The starting design is a 94-residue helical minibinder that sits against ferredoxin mainly through its fifth and sixth helices. These cover a largely hydrophobic patch of target helices and loops, while arginines reach nearby aspartates.

Target sequence: MAYVITSPCIDVKDGACVDVCPVDCIYEGGRMFYIQPDECIDCGICESICPVAAIYPDDDLPAEEAPFLAANRAYFGAEVTGLGRPGGASGEKHRRDADHPLIAAAPANPDTKAS

Starting binder sequence: SRAFIEFLRELIRAIRSGRSLRESLRDVLVEYGGVEPSVASRISSIEEGRRLVRRIREPPFRSAAFILLYGYFSGDVERVRRIFERLLREFEAQ

A model of the two together, with the target as the first chain:
Amino acid sequence: MAYVITSPCIDVKDGACVDVCPVDCIYEGGRMFYIQPDECIDCGICESICPVAAIYPDDDLPAEEAPFLAANRAYFGAEVTGLGRPGGASGEKHRRDADHPLIAAAPANPDTKAS
Amino acid sequence: SRAFIEFLRELIRAIRSGRSLRESLRDVLVEYGGVEPSVASRISSIEEGRRLVRRIREPPFRSAAFILLYGYFSGDVERVRRIFERLLREFEAQ
């Protein structure tokens, strides 16, 4: 159905995935990128190029990353950004100062400088 | 892989020379998806295209076919070229 960005992205935000998304459905938050699951076309290219292996299909998440499925979706909801289904990540609609509470509360990622 | 890097080089050259995304998509579906050429030439909707692209077993080629499919229906050839050029840089750097 869609791909999901998970905890290794926190405080890393490499950005290669943004550059290659054919539908521009990957949005920048404060500490992590977030995939809009209703815009994602399930192509998988973002997983292939992520240098920290943070991206998984929604039906093959590791058990410890399962909460990120809901977090990627909820980021676009009224309780976080209210972005809904913006139709593309370009322009000023990115919410760089906002994160889902799961990500905002996460400890600092020790791999931020190198993986 | 080296095979995917060579595929990207050839695809980028084809796009730069004016070859249509439709022709590139057809060829990828035929070669990597086993799709009959007449079927691959007559894709009339994104939903039909997605079903055909899923026949491709090798993930990097399947991903490339998705990019071509969505680019074909959007008409945004320059975005498709930029994506493939970015992918080539990333795979060559590894």

Every structure and binding outcome here is computed, and none is measured. Each variant makes one mutation in the binder and is compared with the reference, the best design so far, which is initially the starting design.

## Variant 1: p.Ile67Met

Binder Ile67, in helix 5, rests against target Pro22 and Ile45. The p.Ile67Met variant's affinity is estimated to be far lower than the reference's. No reliable pose emerges, perhaps because flexible methionine fits this surface less snugly than isoleucine.

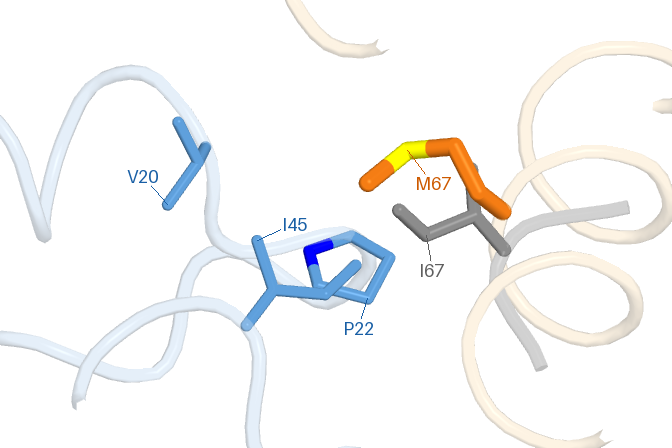
Close-up of p.Ile67Met, with the old side chain gray, the new one orange, and target Val20, Pro22 and Ile45 blue. These views use one predicted model apiece and draw its polar contacts as dashes; some don't hold up in repeat predictions, and the text doesn't count them.

## Variant 2: p.Tyr70Val

Further along helix 5, binder Tyr70 lies on target Val23 and Ile41. Should the binder carry p.Tyr70Val, its affinity is predicted to fall sharply. Its placement becomes uncertain, and valine is probably too short to span both target residues.

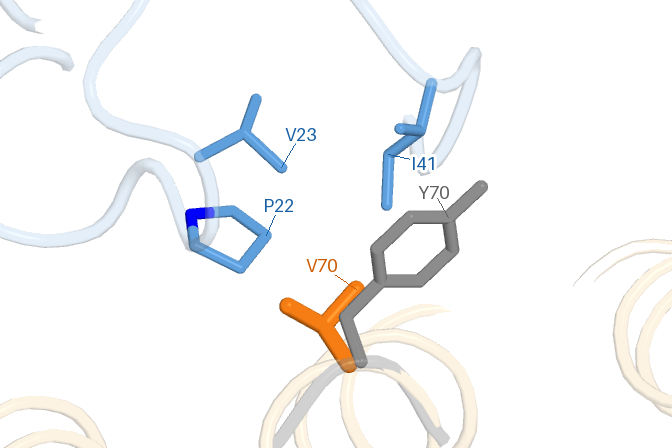
Mutation p.Tyr70Val beside target Pro22, Val23 and Ile41.

## Variant 3: p.Tyr70Phe

Mutation p.Tyr70Phe keeps the ring that meets target Val23 and Ile41 but removes its hydroxyl. Predicted affinity drops steeply relative to the reference, with no dependable pose. The hydroxyl seems to matter, although tyrosine's contacts do not explain why.

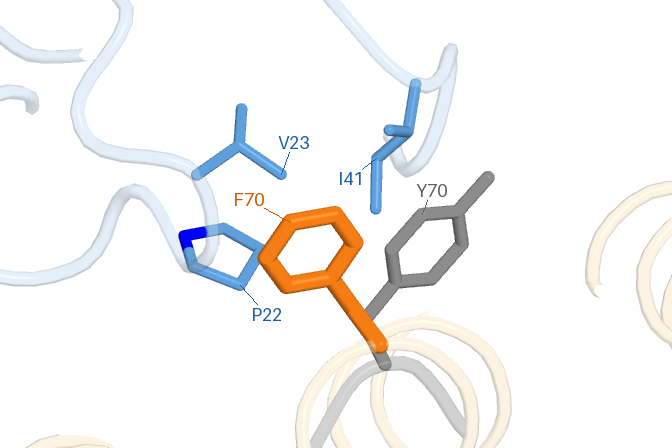
Mutation p.Tyr70Phe beside target Pro22, Val23 and Ile41.

## Variant 4: p.Arg50Met

From helix 4, binder Arg50 hydrogen-bonds to the backbone of target Ile41. With p.Arg50Met, the binder likely ranks far below the reference. The model cannot place it confidently, possibly because methionine's side chain cannot donate that bond.

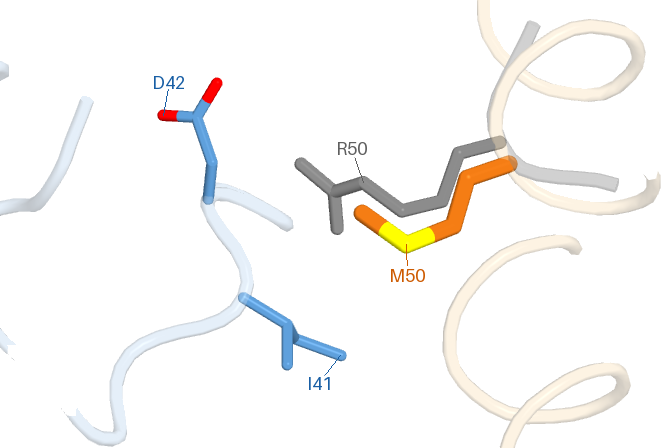
Mutation p.Arg50Met near target Ile41 and Asp42.

## Variant 5: p.Arg79Ile

Binder Arg79, in helix 6, forms a salt bridge with target Asp24 and a hydrogen bond to the backbone of target Cys21. The p.Arg79Ile variant is expected to be much less able to bind. It docks differently, with no steady contact from Ile79, suggesting that a positive charge here helps orient the binder.

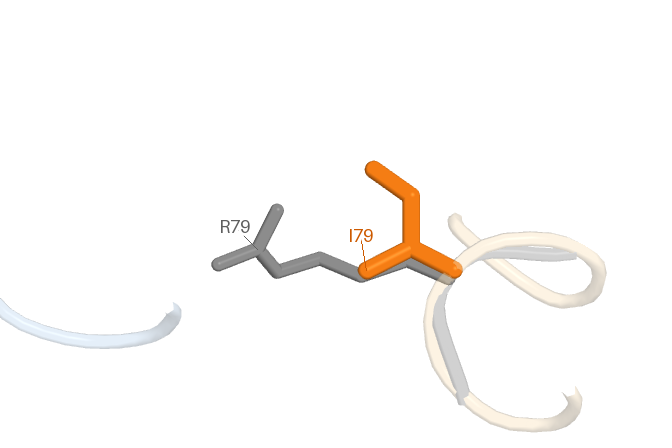
Mutation p.Arg79Ile, with the reference binder laid onto the new pose and no target residue near enough to draw.

## Variant 6: p.Arg86His

Also in helix 6, binder Arg86 leans on target Asp19 and Val20 and pairs its charge with the aspartate. Estimated affinity for p.Arg86His is far below the reference's. No convincing pose appears; histidine, shorter and mostly neutral, probably cannot maintain the salt bridge.

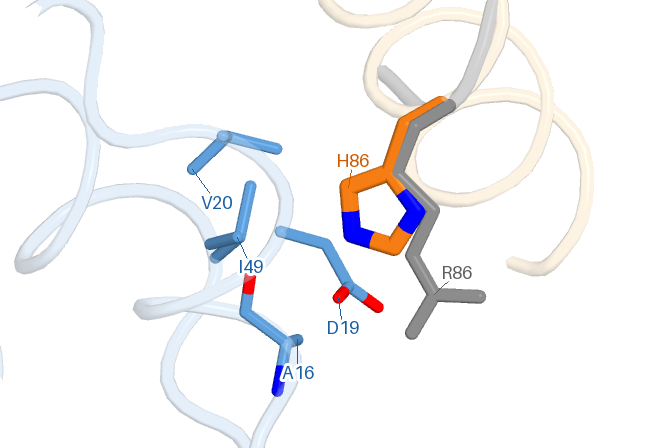
Mutation p.Arg86His laid onto the reference pose, with target Ala16, Asp19, Val20 and Ile49.

## Variant 7: p.Arg86Met

Mutation p.Arg86Met puts a long, uncharged chain where arginine meets target Asp19 and Val20. Should the binder carry it, affinity is expected to fall greatly. The pose is again uncertain, suggesting that length and flexibility cannot substitute for charge.

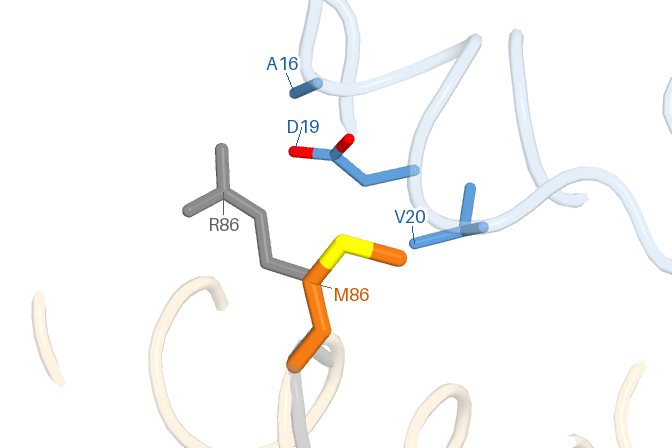
Mutation p.Arg86Met laid onto the reference pose, with target Ala16, Asp19 and Val20.

## Variant 8: p.Leu87Trp

Binder Leu87, in helix 6, nestles among target Val20, Ile45 and Ile49. For p.Leu87Trp, computed affinity falls far below the reference's. No trustworthy pose results, and the bulky indole may crowd a space that accommodates leucine.

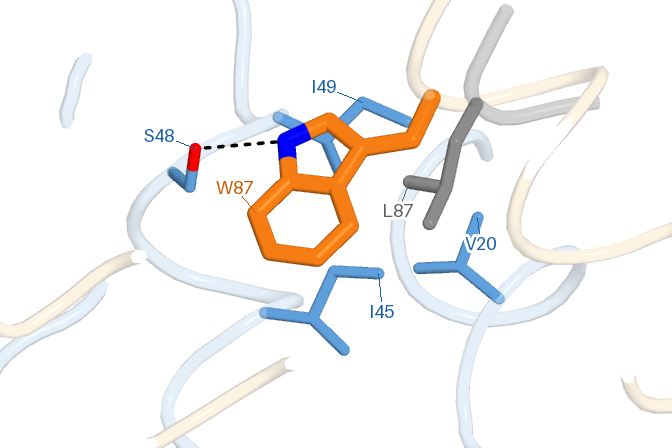
Mutation p.Leu87Trp among target Val20, Ile45, Ser48 and Ile49.

## Variant 9: p.Ser63Ala

Binder Ser63, in helix 5, hydrogen-bonds to the backbone of target Cys43 and touches target Ile45. With p.Ser63Ala, the binder is predicted to rank far below the reference. Its placement is unresolved, plausibly because alanine lacks the hydroxyl for that bond.

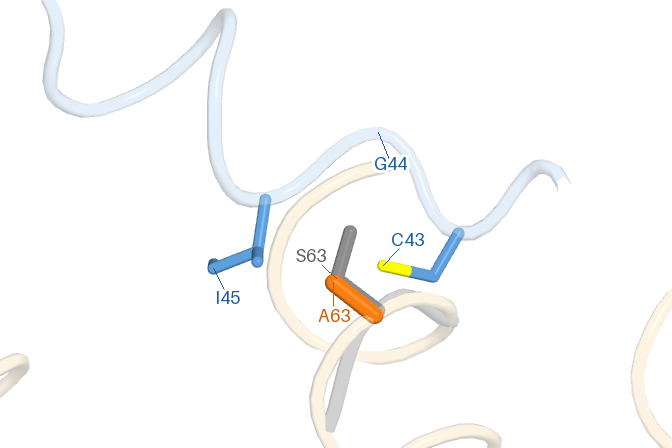
Mutation p.Ser63Ala laid onto the reference pose, with target Cys43, Gly44 and Ile45.

## Variant 10: p.Ile83Leu

Binder Ile83, in helix 6, presses against target Val20 and Pro22. Mutation p.Ile83Leu is predicted to leave the binder much less able to bind, and it yields no reliable pose. Since the two residues are isomers, branching probably matters here beyond hydrophobicity alone.

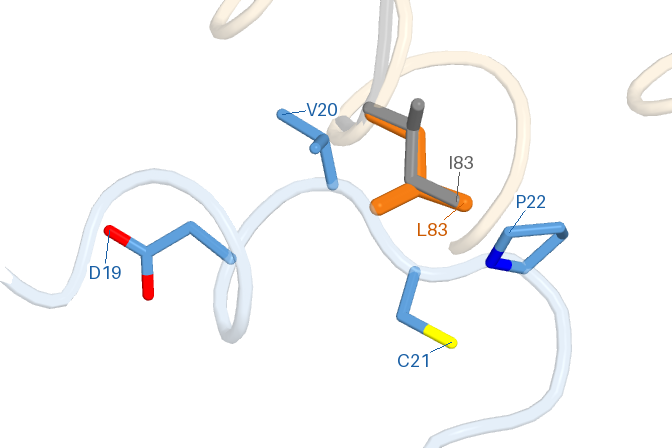
Mutation p.Ile83Leu laid onto the reference pose, with target Asp19 through Pro22.

## Variant 11: p.Arg50Phe

Mutation p.Arg50Phe substitutes an aromatic ring for the arginine that bonds to the backbone of target Ile41. Affinity is estimated to be far lower than the reference's, and the pose is uncertain. Like methionine, phenylalanine offers neither a side-chain donor nor a charge, and either loss could contribute.

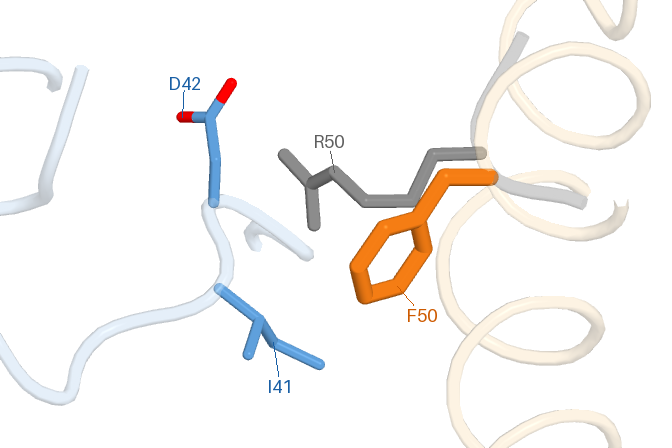
Mutation p.Arg50Phe near target Ile41 and Asp42.

## Variant 12: p.Ser63Thr

Mutation p.Ser63Thr adds a methyl group to the serine contacting target Cys43 and Ile45. Should the binder carry it, predicted affinity falls sharply. The binder takes another pose, with Thr63 against target Val20 and Pro22. The hydroxyl survives, so the added branch may not fit the original site.

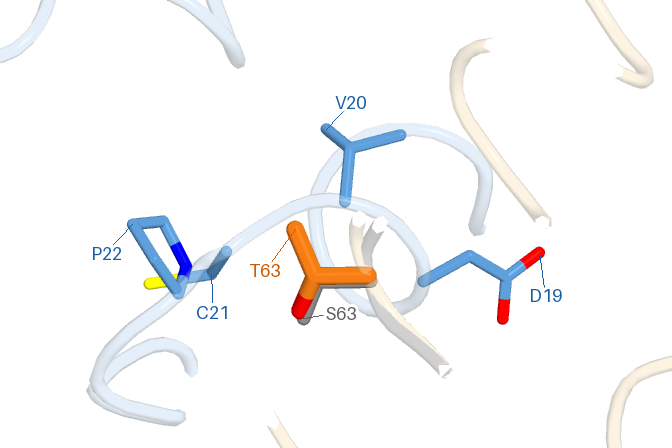
Mutation p.Ser63Thr with target Asp19 through Pro22, the reference binder laid onto the new pose.

## Variant 13: p.Ile67Val

Mutation p.Ile67Val trims one carbon from the side chain touching target Pro22 and Ile45. Modelled affinity drops steeply relative to the reference. The pose shifts, and Val67 keeps only target Pro22. Binder Arg86 also stops packing against target Asp19, and binder Leu87 loses target Val20. Isoleucine's exact shape appears to help seat the neighboring helix too.

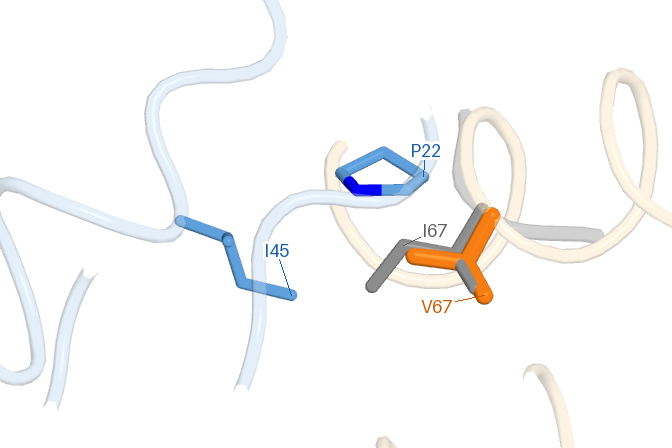
Mutation p.Ile67Val beside target Pro22 and Ile45.

## Variant 14: p.Ser63Val

Mutation p.Ser63Val places a branched, nonpolar residue where serine meets target Cys43 and Ile45. This variant likely ranks far below the reference. It docks differently, with Val63 on target Val20, consistent with both crowding and a lost hydrogen bond.

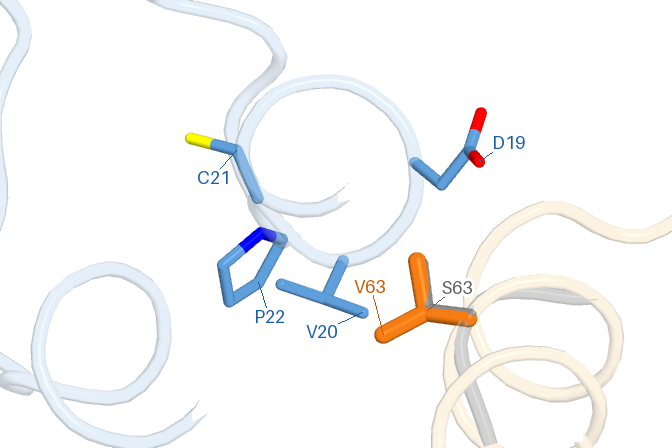
Mutation p.Ser63Val with target Asp19 through Pro22, the reference binder laid onto the new pose.

## Variant 15: p.Phe91Lys

Near the end of helix 6, binder Phe91 covers target Ile49. The p.Phe91Lys variant is expected to be far less able to bind. No clear pose forms, and charged lysine is presumably a poor partner for this hydrophobic spot.

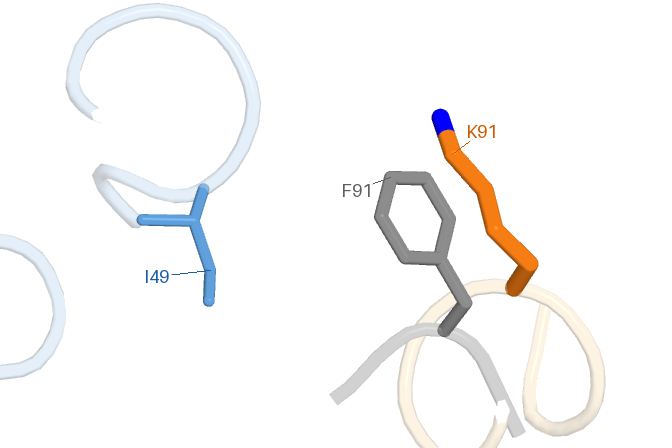
Mutation p.Phe91Lys beside target Ile49.

## Variant 16: p.Glu90Trp

Binder Glu90, in helix 6, only grazes target Ala16. The p.Glu90Trp variant's estimated affinity is far lower than the reference's, with no dependable pose. So faint a contact does not explain the loss, though tryptophan's bulk may obstruct docking.

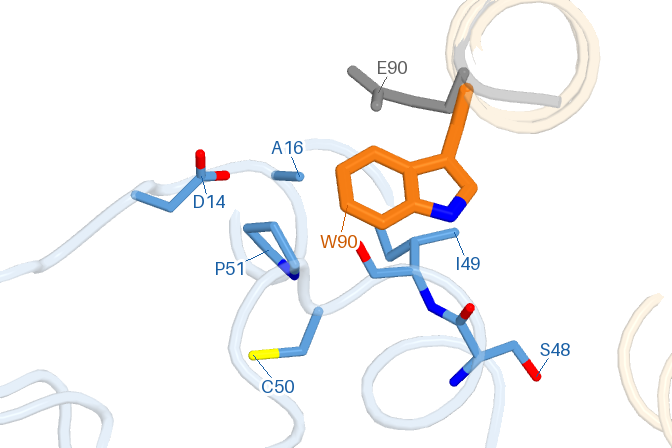
Mutation p.Glu90Trp laid onto the reference pose, with target residues including Ala16, Ser48 and Ile49.

## Variant 17: p.Arg79Lys

Mutation p.Arg79Lys shortens the positive side chain that engages target Asp24 and the backbone of target Cys21. Should the binder carry it, affinity is predicted to rise. Lys79 keeps the salt bridge, while hydrogen-bonding to the backbone of target Pro22 and resting against that proline. Its reach may suit this loop better. This variant becomes the reference.

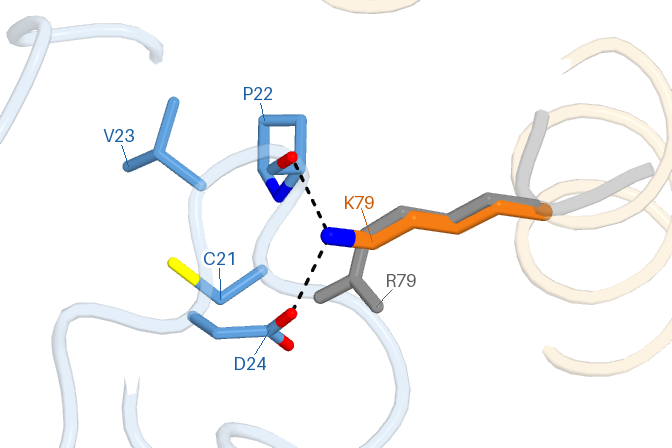
Mutation p.Arg79Lys beside target Cys21, Pro22, Val23 and Asp24.

## Variant 18: p.Ser63Ile

With Lys79 in place, p.Ser63Ile exchanges the serine at target Cys43 and Ile45 for a larger hydrophobic residue. Predicted affinity falls greatly relative to the new reference. Binder Ile63 meets target Val20 and Pro22 in a different pose. Together, the substitutions here suggest a need for both small size and a hydroxyl, and serine stays.

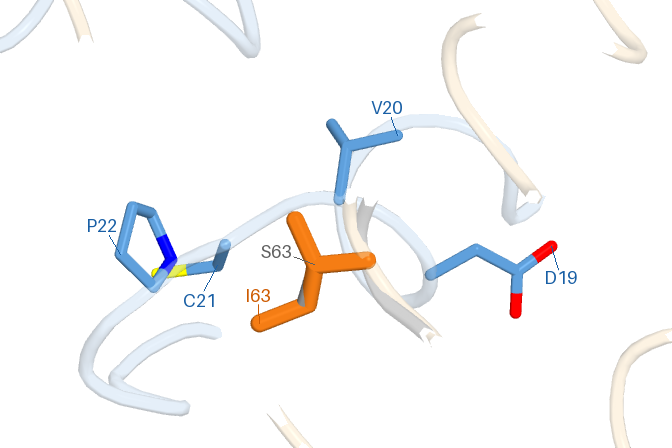
Mutation p.Ser63Ile with target Asp19 through Pro22, the reference binder laid onto the new pose.

## Variant 19: p.Pro60Leu

Binder Pro60, in helix 5, makes no consistent contact with the target. With p.Pro60Leu, the binder is predicted to rank above the reference. Leu60 merely brushes target Ile45 and Ser48, so contacts alone hardly explain the gain; replacing proline may let the helix settle more favorably. The mutation is kept.

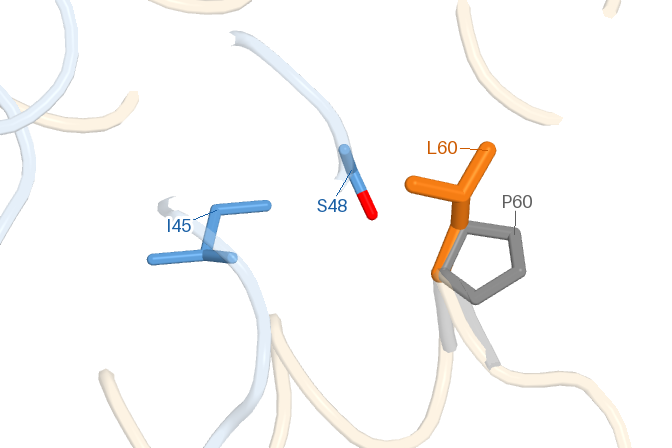
Mutation p.Pro60Leu near target Ile45 and Ser48.

## The design and its target

The best design combines p.Arg79Lys and p.Pro60Leu. Its predicted binding is far better than the starting design's, and its interface is modelled with confidence.

Final binder sequence: SRAFIEFLRELIRAIRSGRSLRESLRDVLVEYGGVEPSVASRISSIEEGRRLVRRIREPLFRSAAFILLYGYFSGDVEKVRRIFERLLREFEAQ

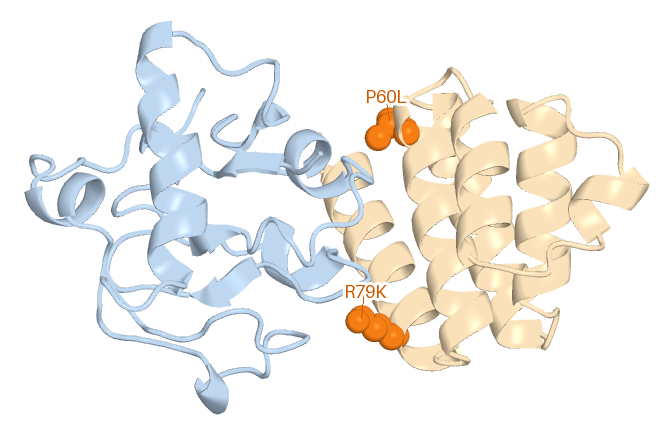
The whole final complex, with the target pale blue, the binder pale orange, and binder Leu60 and Lys79 as orange spheres.

The predictions favor closely fitted hydrophobic side chains at the center: binder Ile67, Ile83 and Leu87 over target Val20, Pro22 and Ile45. Beside them, binder Tyr70 covers target Val23 and Ile41, while binder Phe66, never varied, rests on target Cys43.

Around this center, they favor positive charges at binder positions 79 and 86, lysine facing target Asp24 and arginine facing target Asp19. They also favor hydrogen bonds to the target's loop backbone, from binder Arg50 to target Ile41 and from the small binder Ser63 to target Cys43. At the binder's rim, leucine is preferred to proline at position 60. Glu90 and Phe91 are worth keeping, although in the final model it is Glu90 that lies against target Ile49.

The predictions disfavor removing those charges or hydrogen bonds, branching at position 63, tryptophan at 87 or 90, and lysine at 91. Even conservative swaps at 67, 70 and 83 carry a large predicted cost, so this patch appears to want particular side chains as well as hydrophobic cover.